# Fitting a minibinder to a YdhG-like protein, mutation by mutation

How do you cover a surface where oily and charged side chains lie close together? The hydrophobic groups favor burial, while the charges resist losing their water unless they find a partner. This is the problem posed by our target, a YdhG-like domain-containing protein from Ilyobacter.

Target sequence: MLIENKKIPELIRNSCEIVDRLNKQFGEVTKDEEWKEEYGYWIKENEKYGLWFGMHFGIWNTFGFPLCFSINQKESDDFSKIKLLLDSQGYKSHLYKYADNYHELVVPVRKTHFKNPKVENEIGEIIREIIEILEKNIT

Starting minibinder, 84 residues: DVPVRILTSAATVLVLVKYKGKWIEKQPELGKEGEVVVEVDDVSVPLSVFQYDAKGQLLRMARLKPKAEGPNIFDLSNARSEPR

Predicted structure:
């Protein structure tokens, strides 16, 4: 017998729906992986960088935001320039450590936007702006 | 249908599974390590799994890809974080 029986927290359900809808619109790369602590997809990935969108349990535990973008770089672990450019456009970002020489730069999606019917348009604009920064500044 | 076995920690009292756009509730045996089983009809569709304790705290979140051949056993009894 459950002491507390709760349905899916509204936040998780709404976040999954946002990810699913955006994946249909922007998803270009699907990795065939057996097991992951995440719910999301790669918006773009090439030999220079990757841009991921979704929910990640470790990032959520570390920073407190369930829905985020995550940026990797293939040939550098120095995010100083990209972080400065994101800050200048009003995008707060955080380094998430996977290993001593491997980090990803994480940009939160604000929780208050999850119930907004325009949230997908807003996330789409963020994607476009982030991709433009990455294309222009990661060689 | 193909059975997918999801191994659970002793703290897990509720397992929620998202599959083909639908939510499935499973309740493992309380107070010990156990498992839940989800029957899938299309192994190309992943399962998204959310495990909760008695206080409603999220213990784990995972996306699982079933295989067409061999047993589908996923050990989610311990918390882990892996690089992408």
């Amino acid at each position: 017998m459950l002491i507390e029986n709760k349905k899916i927290p509204e936040l998780i359900r709404n976040s999954c729906e946002i990810v699913d809808r955006l994946n249909k619109q922007f998803g270009e790369v699907t990795k065939d992986e057996e097991w992951k602590e995440e719910y999301g997809y790669w918006i773009k990935e090439n030999e220079k960088y990757g841009l991921w969108f979704g929910m990640h349990f470790g990032i959520w535990n570390t920073f407190g935001f369930p829905l985020c973008f995550s940026i990797n770089q293939k040939e550098s672990d120095d995010f100083s320039k990209i972080k400065l450019l994101l800050d200048s456009q009003g995008y707060k970002s955080h380094l998430y450590k996977y290993a001593d020489n491997y980090h990803e730069l994480v940009v939160p999606v604000r929780k208050t936007h999850f119930k907004n019917p325009k949230v997908e348009n807003e996330i789409g604009e963020i994607i476009r702006e982030i991709i433009e920064i990455l294309e222009k500044n990661i060689t | 249908d193909v059975p997918v076995r999801i191994l659970t920690s002793a703290a897990t009292v509720l397992v929620l599974v998202k599959y083909k756009g639908k939510w499935i509730e499973k309740q493992p045996e309380l107070g010990k390590e156990g498992e839940v089983v989800v029957e899938v009809d299309d192994v190309s569709v992943p399962l998204s799994v959310f495990q909760y304790d008695a206080k409603g705290q999220l213990l784990r979140m995972a996306r699982l890809k079933p295989k067409a051949e061999g047993p589908n056993i996923f050990d989610l009894s311990n918390a882990r974080s892996e690089p992408r």

Every structure and binding outcome here is computed, and none is measured. Each design mutates the working design, meaning the best binder so far, and is compared with it. Mutations are always in the binder.

## Design 1: L16D

L16, on strand 2, rests against the target's I8. I'd call L16D a predicted loser for binding. The mutant cannot be placed reliably on the target, so there are no new contacts to read. Putting a charge beside isoleucine is plausibly costly in this arrangement, and we keep the starting binder.

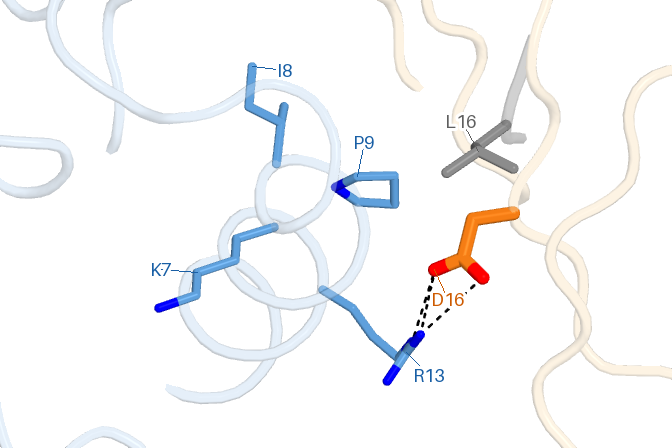
L16D with target residues K7, I8, P9 and R13; close-ups show the old side chain in gray, the new one in orange and target residues in blue. Here and below, any dashes link polar atoms that lie close in one sampled model; the discussion ignores those that don't recur across predictions.

## Design 2: L30Y

L30 sits in a loop and has no lasting contact with the target. Compared with the working design, the binder carrying L30Y shows essentially no change in predicted affinity. Tyrosine finds no partner either, which probably explains the tie despite some contact changes elsewhere. We keep leucine.

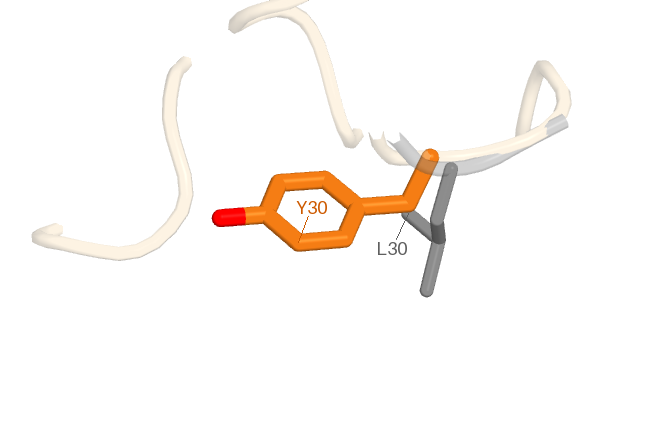
L30Y, with the old binder laid onto the new pose and no target residue near enough to draw.

## Design 3: R63D

R63, on strand 6, pairs its backbone with that of target K36 and hydrogen-bonds to the backbone of target G40. Our model estimates that R63D diminishes binding, and no dependable pose emerges. Aspartate lacks arginine's reach and side-chain hydrogen-bond donors, and may be repelled by this acidic stretch of the target. Arginine stays.

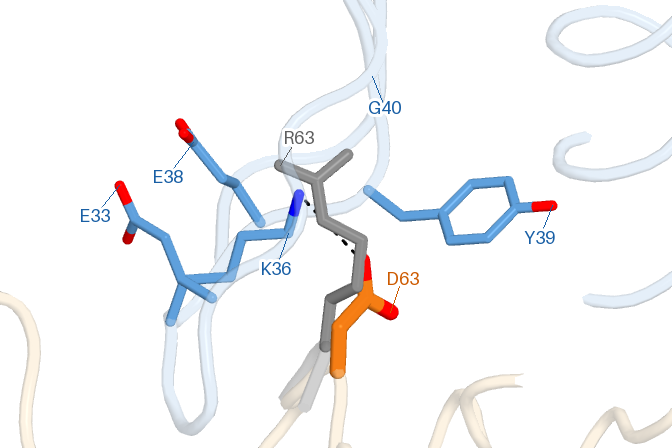
R63D with target residues E33, K36, E38, Y39 and G40.

## Design 4: L30A

This mutation shortens L30, the loop residue without a steady target partner. Next to the working design, the L30A variant is predicted to bind about equally well. Alanine also stays clear of the target, suggesting that size matters little here. The working design is unchanged.

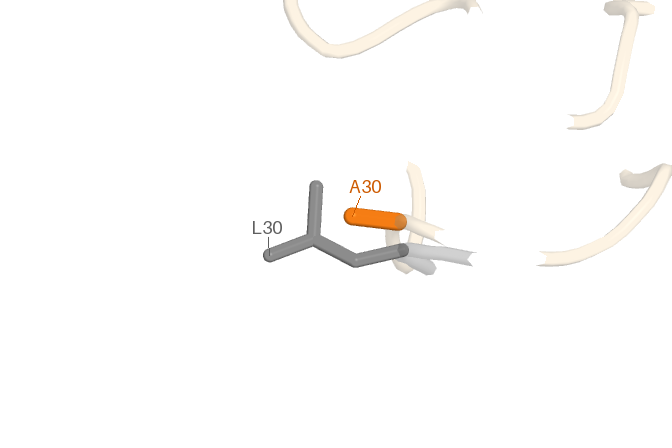
L30A, with the old binder laid onto the new pose and no target residue within drawing range.

## Design 5: K67R

K67 is another loop residue that makes no consistent target contact. K67R is binding-neutral in the prediction. Arginine preserves the positive charge and only grazes target E34, apparently too lightly to matter, so we retain lysine.

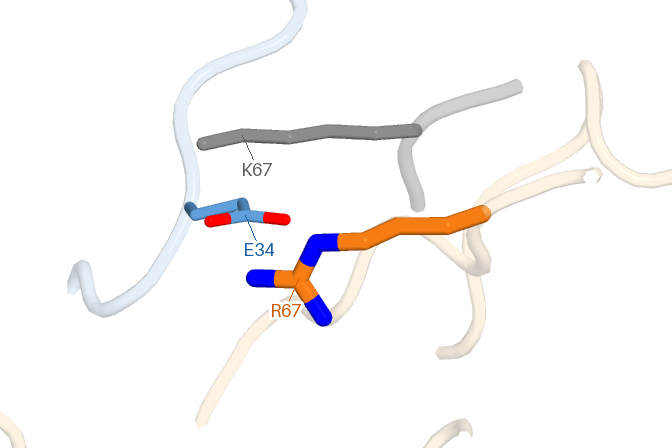
K67R with target residue E34.

## Design 6: A54V

A54, in a loop, brushes I3 and E4 near the target's N-terminus. Modeling suggests that, upon A54V, the binder gains a great deal of affinity. Valine packs against target E4, and their backbones form a hydrogen bond. Elsewhere, binder M61 gains a backbone hydrogen bond to target E37.

Valine's side chain cannot hydrogen-bond, but its branching favors an extended backbone, which may position the loop for pairing. A54V joins the working design.

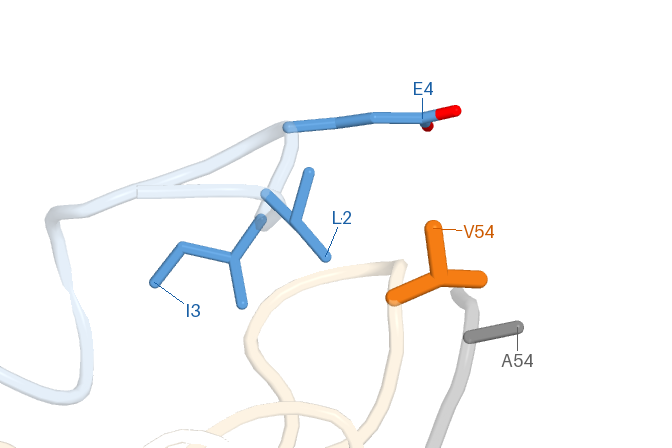
A54V with target residues L2, I3 and E4.

## Design 7: Q27E

Q27, on strand 3, lies against target L2. I'd expect Q27E to be a loser for binding, given the computed result. Glutamate gives up that packing and merely skims target M1. The two side chains have nearly the same shape, so the likely trouble is a charge beside hydrophobic neighbors. Glutamine stays.

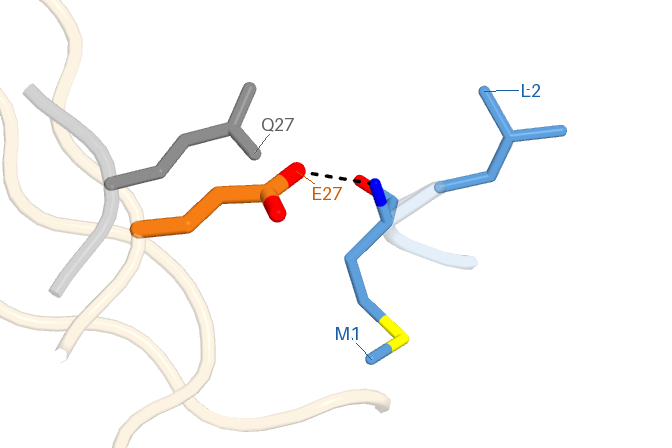
Q27E with target residues M1 and L2.

## Design 8: R80S

R80, in the binder's C-terminal tail, makes only glancing contact with target E37. Compared with the working design, the R80S binder shows a large loss of predicted affinity. Serine has no steady target contact. So faint a lost contact does not explain the size of the drop, though longer-range attraction to the acidic target may contribute. We keep arginine.

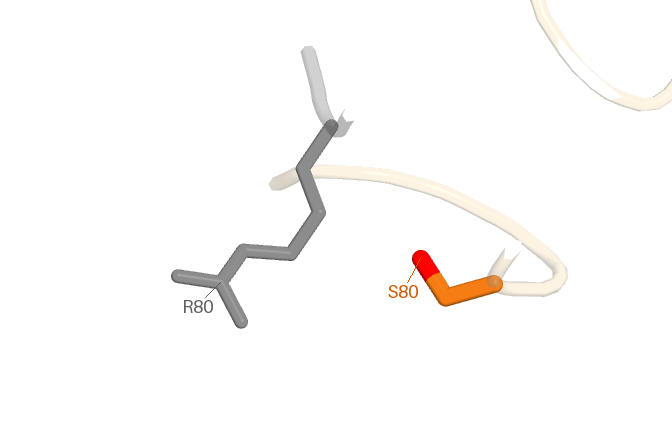
R80S, with the old binder laid onto the new pose and no target residue close enough to show.

## Design 9: E82R

E82, farther along the tail, has no stable partner on the target. Our model estimates that E82R boosts binding. Arginine forms salt bridges with target E38 and E104 and packs against target W35, E38 and W42.

This patch seems well suited to arginine, whose flat, positive end can lie on aromatic rings while pairing with carboxylates. We carry E82R forward alongside A54V.

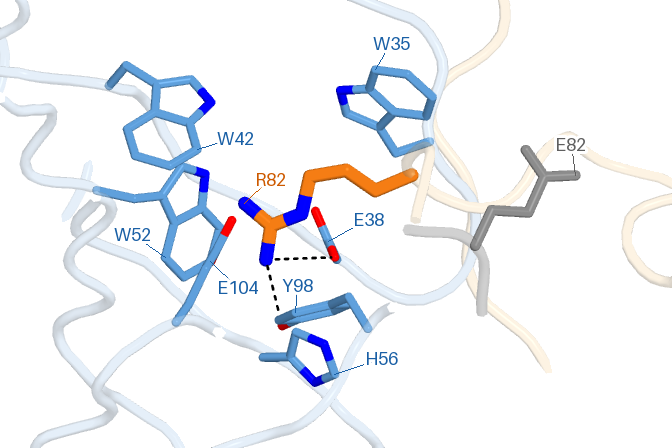
E82R with target residues including W35, E38, W42, W52 and E104.

## Design 10: A62L

A62, on strand 6, nestles against target K36. Next to the working design, the A62L variant is predicted to bind far worse. Leucine touches more of the target, reaching W35, K36 and E37, but backbone pairing changes: binder M61 loses its bond to target E37, while binder R63 gains one to target K36. Binder K18 and W23 also lose their polar links to target E17.

The added bulk may push the strand out of its preferred alignment, at a cost that extra packing cannot repay. Alanine stays.

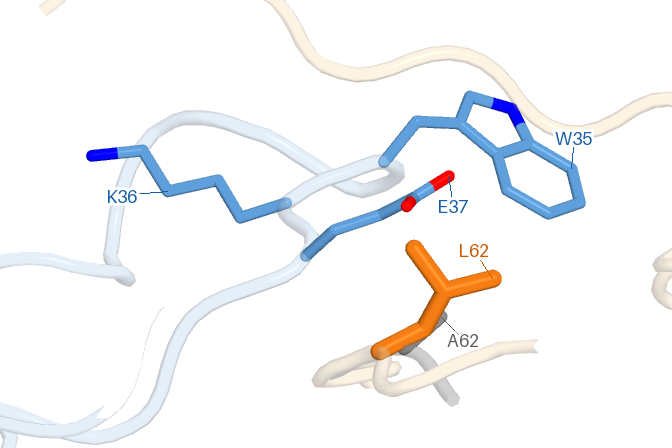
A62L with target residues W35, K36 and E37.

## Design 11: G56A and S81V

Loop residue G56 lightly touches target I3, N5, I8 and P9, while S81 in the tail grazes target K36. Together, G56A and S81V are a predicted loss for binding. The binder shifts, leaving A56 without steady contact and V81 against target E37. The loop may need glycine's flexibility, or valine may redirect the tail, but the effects cannot be separated. Neither is kept.

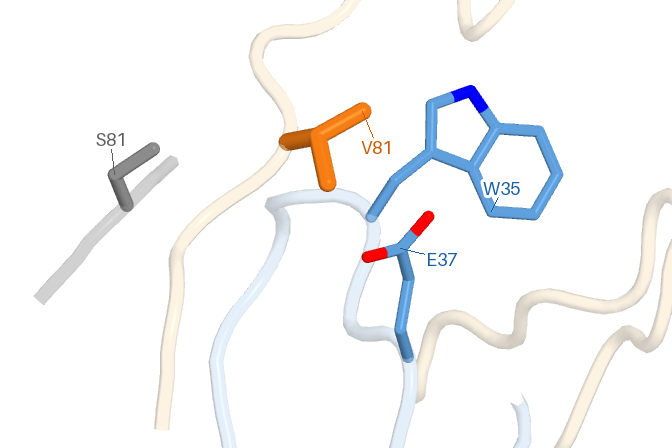
S81V with target residues W35 and E37, the old binder laid onto the new pose.

## Design 12: K55E

K55 follows V54 in its loop and just reaches target E4 and N5. Modeling suggests that, upon K55E, the binder loses much of its affinity. Its placement becomes uncertain, so any explanation is tentative: glutamate may repel target E4 and unsettle the neighboring backbone pairing. We retain lysine.

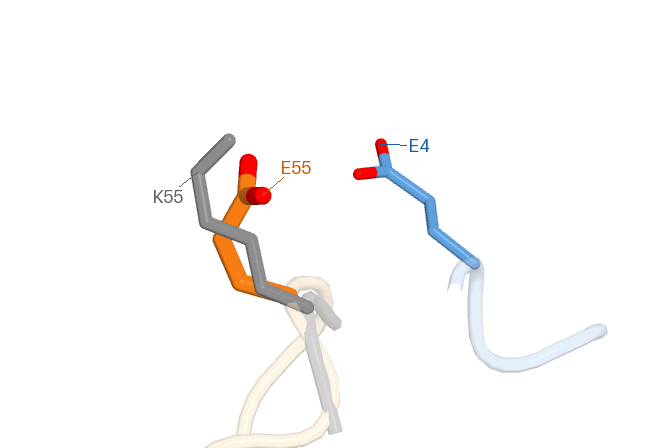
K55E with target residue E4, the variant laid onto the earlier design's pose.

## Design 13: K55E and R80K

K55 skims target E4 and N5, and R80 now shares a backbone hydrogen bond with target K36. I'd call K55E with R80K a heavy loser in predicted binding. Again there is no trustworthy pose. K55E alone is enough for a large predicted drop, so we learn only that R80K fails to rescue it. Both are set aside.

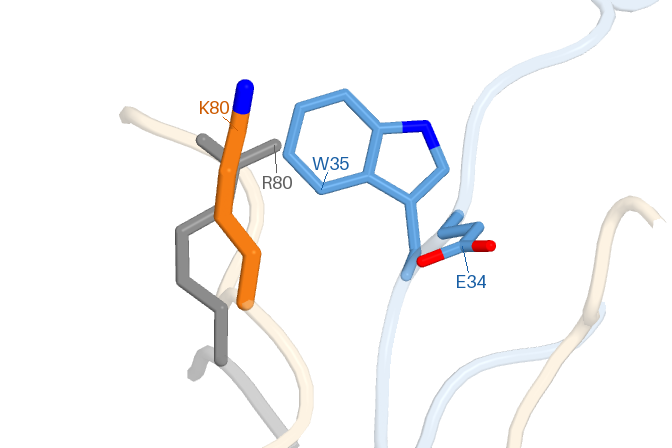
R80K with target residues E34 and W35.

## Design 14: L16D and P28A

In the current working design, neither L16 on strand 2 nor P28 on strand 3 holds a target contact. Against that design, the binder carrying L16D and P28A shows a gain in computed affinity. D16 forms a salt bridge with target R13, as does binder E25, while A28 has no steady partner. Binder R84 also adds packing against target W42 and E104.

Why does this differ from design 1? There, L16D removes a leucine that packs on target I8. Here that contact is already gone, so aspartate may have less to lose. P28A could also help by relaxing strand 3, and neither mutation can take sole credit. Both are carried forward.

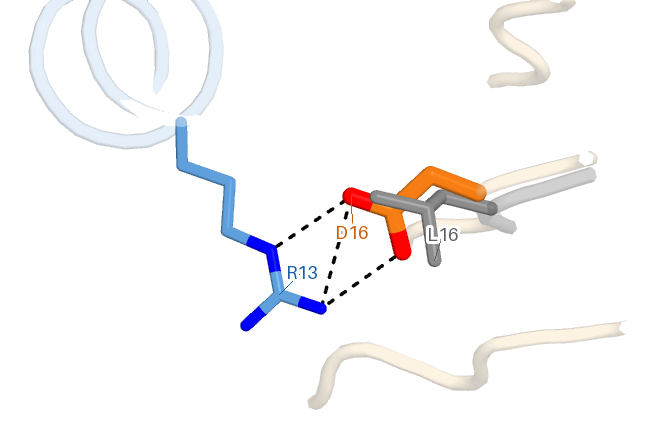
L16D with target residue R13.

## Design 15: K18V

K18, on strand 2, forms salt bridges with target E17 and D20 and hydrogen-bonds to target Y39. Our model estimates that K18V weakens binding. Valine scarcely reaches Y39, and the nearby links from binder W23 to target E17 and from binder E25 to target R13 disappear. Lysine's length and charge probably support this whole polar network, so it stays.

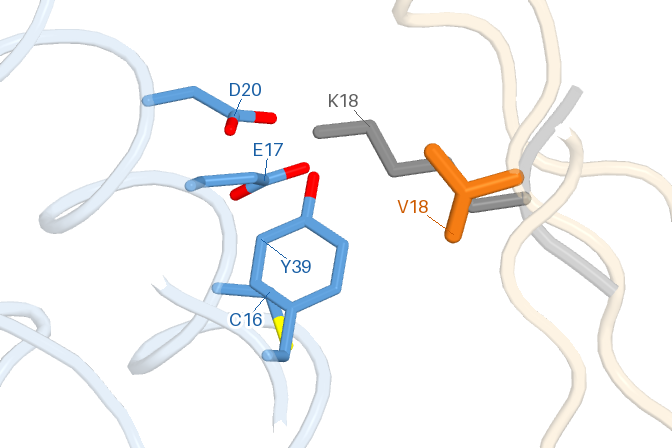
K18V with target residues C16, E17, D20 and Y39.

## Design 16: S48N

S48, on strand 5, sits against target Y39. Next to the working design, the S48N variant is expected to bind far worse. The pose moves, asparagine makes only slight contact with target R13, and binder K18 loses its salt bridges to target E17 and D20. There may be too little room beside the tyrosine for a larger polar group. We keep serine.

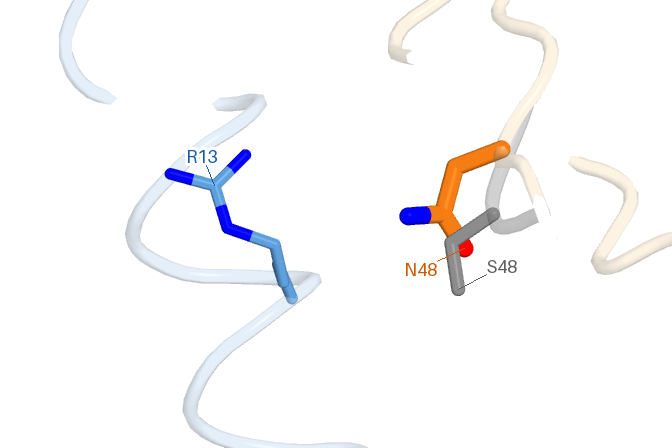
S48N with target residue R13, the old binder laid onto the new pose.

## What this target wants from a binder

The best binder overall is design 14, which carries L16D, P28A, A54V and E82R. It is predicted to bind far better than the start, and its interface is modeled with confidence.

Final sequence: DVPVRILTSAATVLVDVKYKGKWIEKQAELGKEGEVVVEVDDVSVPLSVFQYDVKGQLLRMARLKPKAEGPNIFDLSNARSRPR

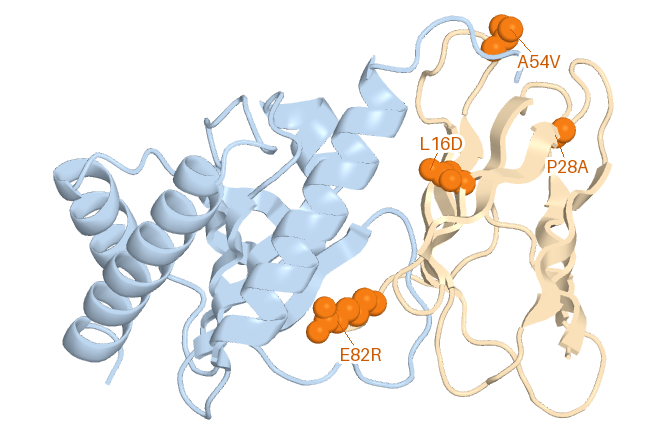
The whole final complex, with the target in pale blue, the binder in pale orange and side chains that differ from the start as orange spheres.

The predictions favor a hydrophobic center flanked by backbone pairing. Binder F50, Y52, L58 and M61 together cover target I8, P9, I12, C16, Y39, M55 and F57, although no mutation tests those binder positions. On one side, branched V54 pairs with target E4. On the other, binder M61 and R63 pair with target E37 and W35. Small side chains are preferred at binder positions 48 and 62.

Around this center, the predictions favor matching charges locally. Binder D16 and E25 face target R13, while binder K18 meets target E17 and D20. The tail is best served by arginines: in the final model, R82 lies against target W35, W42 and W52, and R84 supplies the salt bridges to target E38 and E104.

They argue against acids at binder positions 27, 55 and 63, extra bulk at 48 and 62, short uncharged replacements for K18 or R80, and combining G56A with S81V. The mutations tried at 30 and 67 make little predicted difference. At position 16, aspartate is favored only in the company of other changes, so judge each mutation against the binder as it currently stands.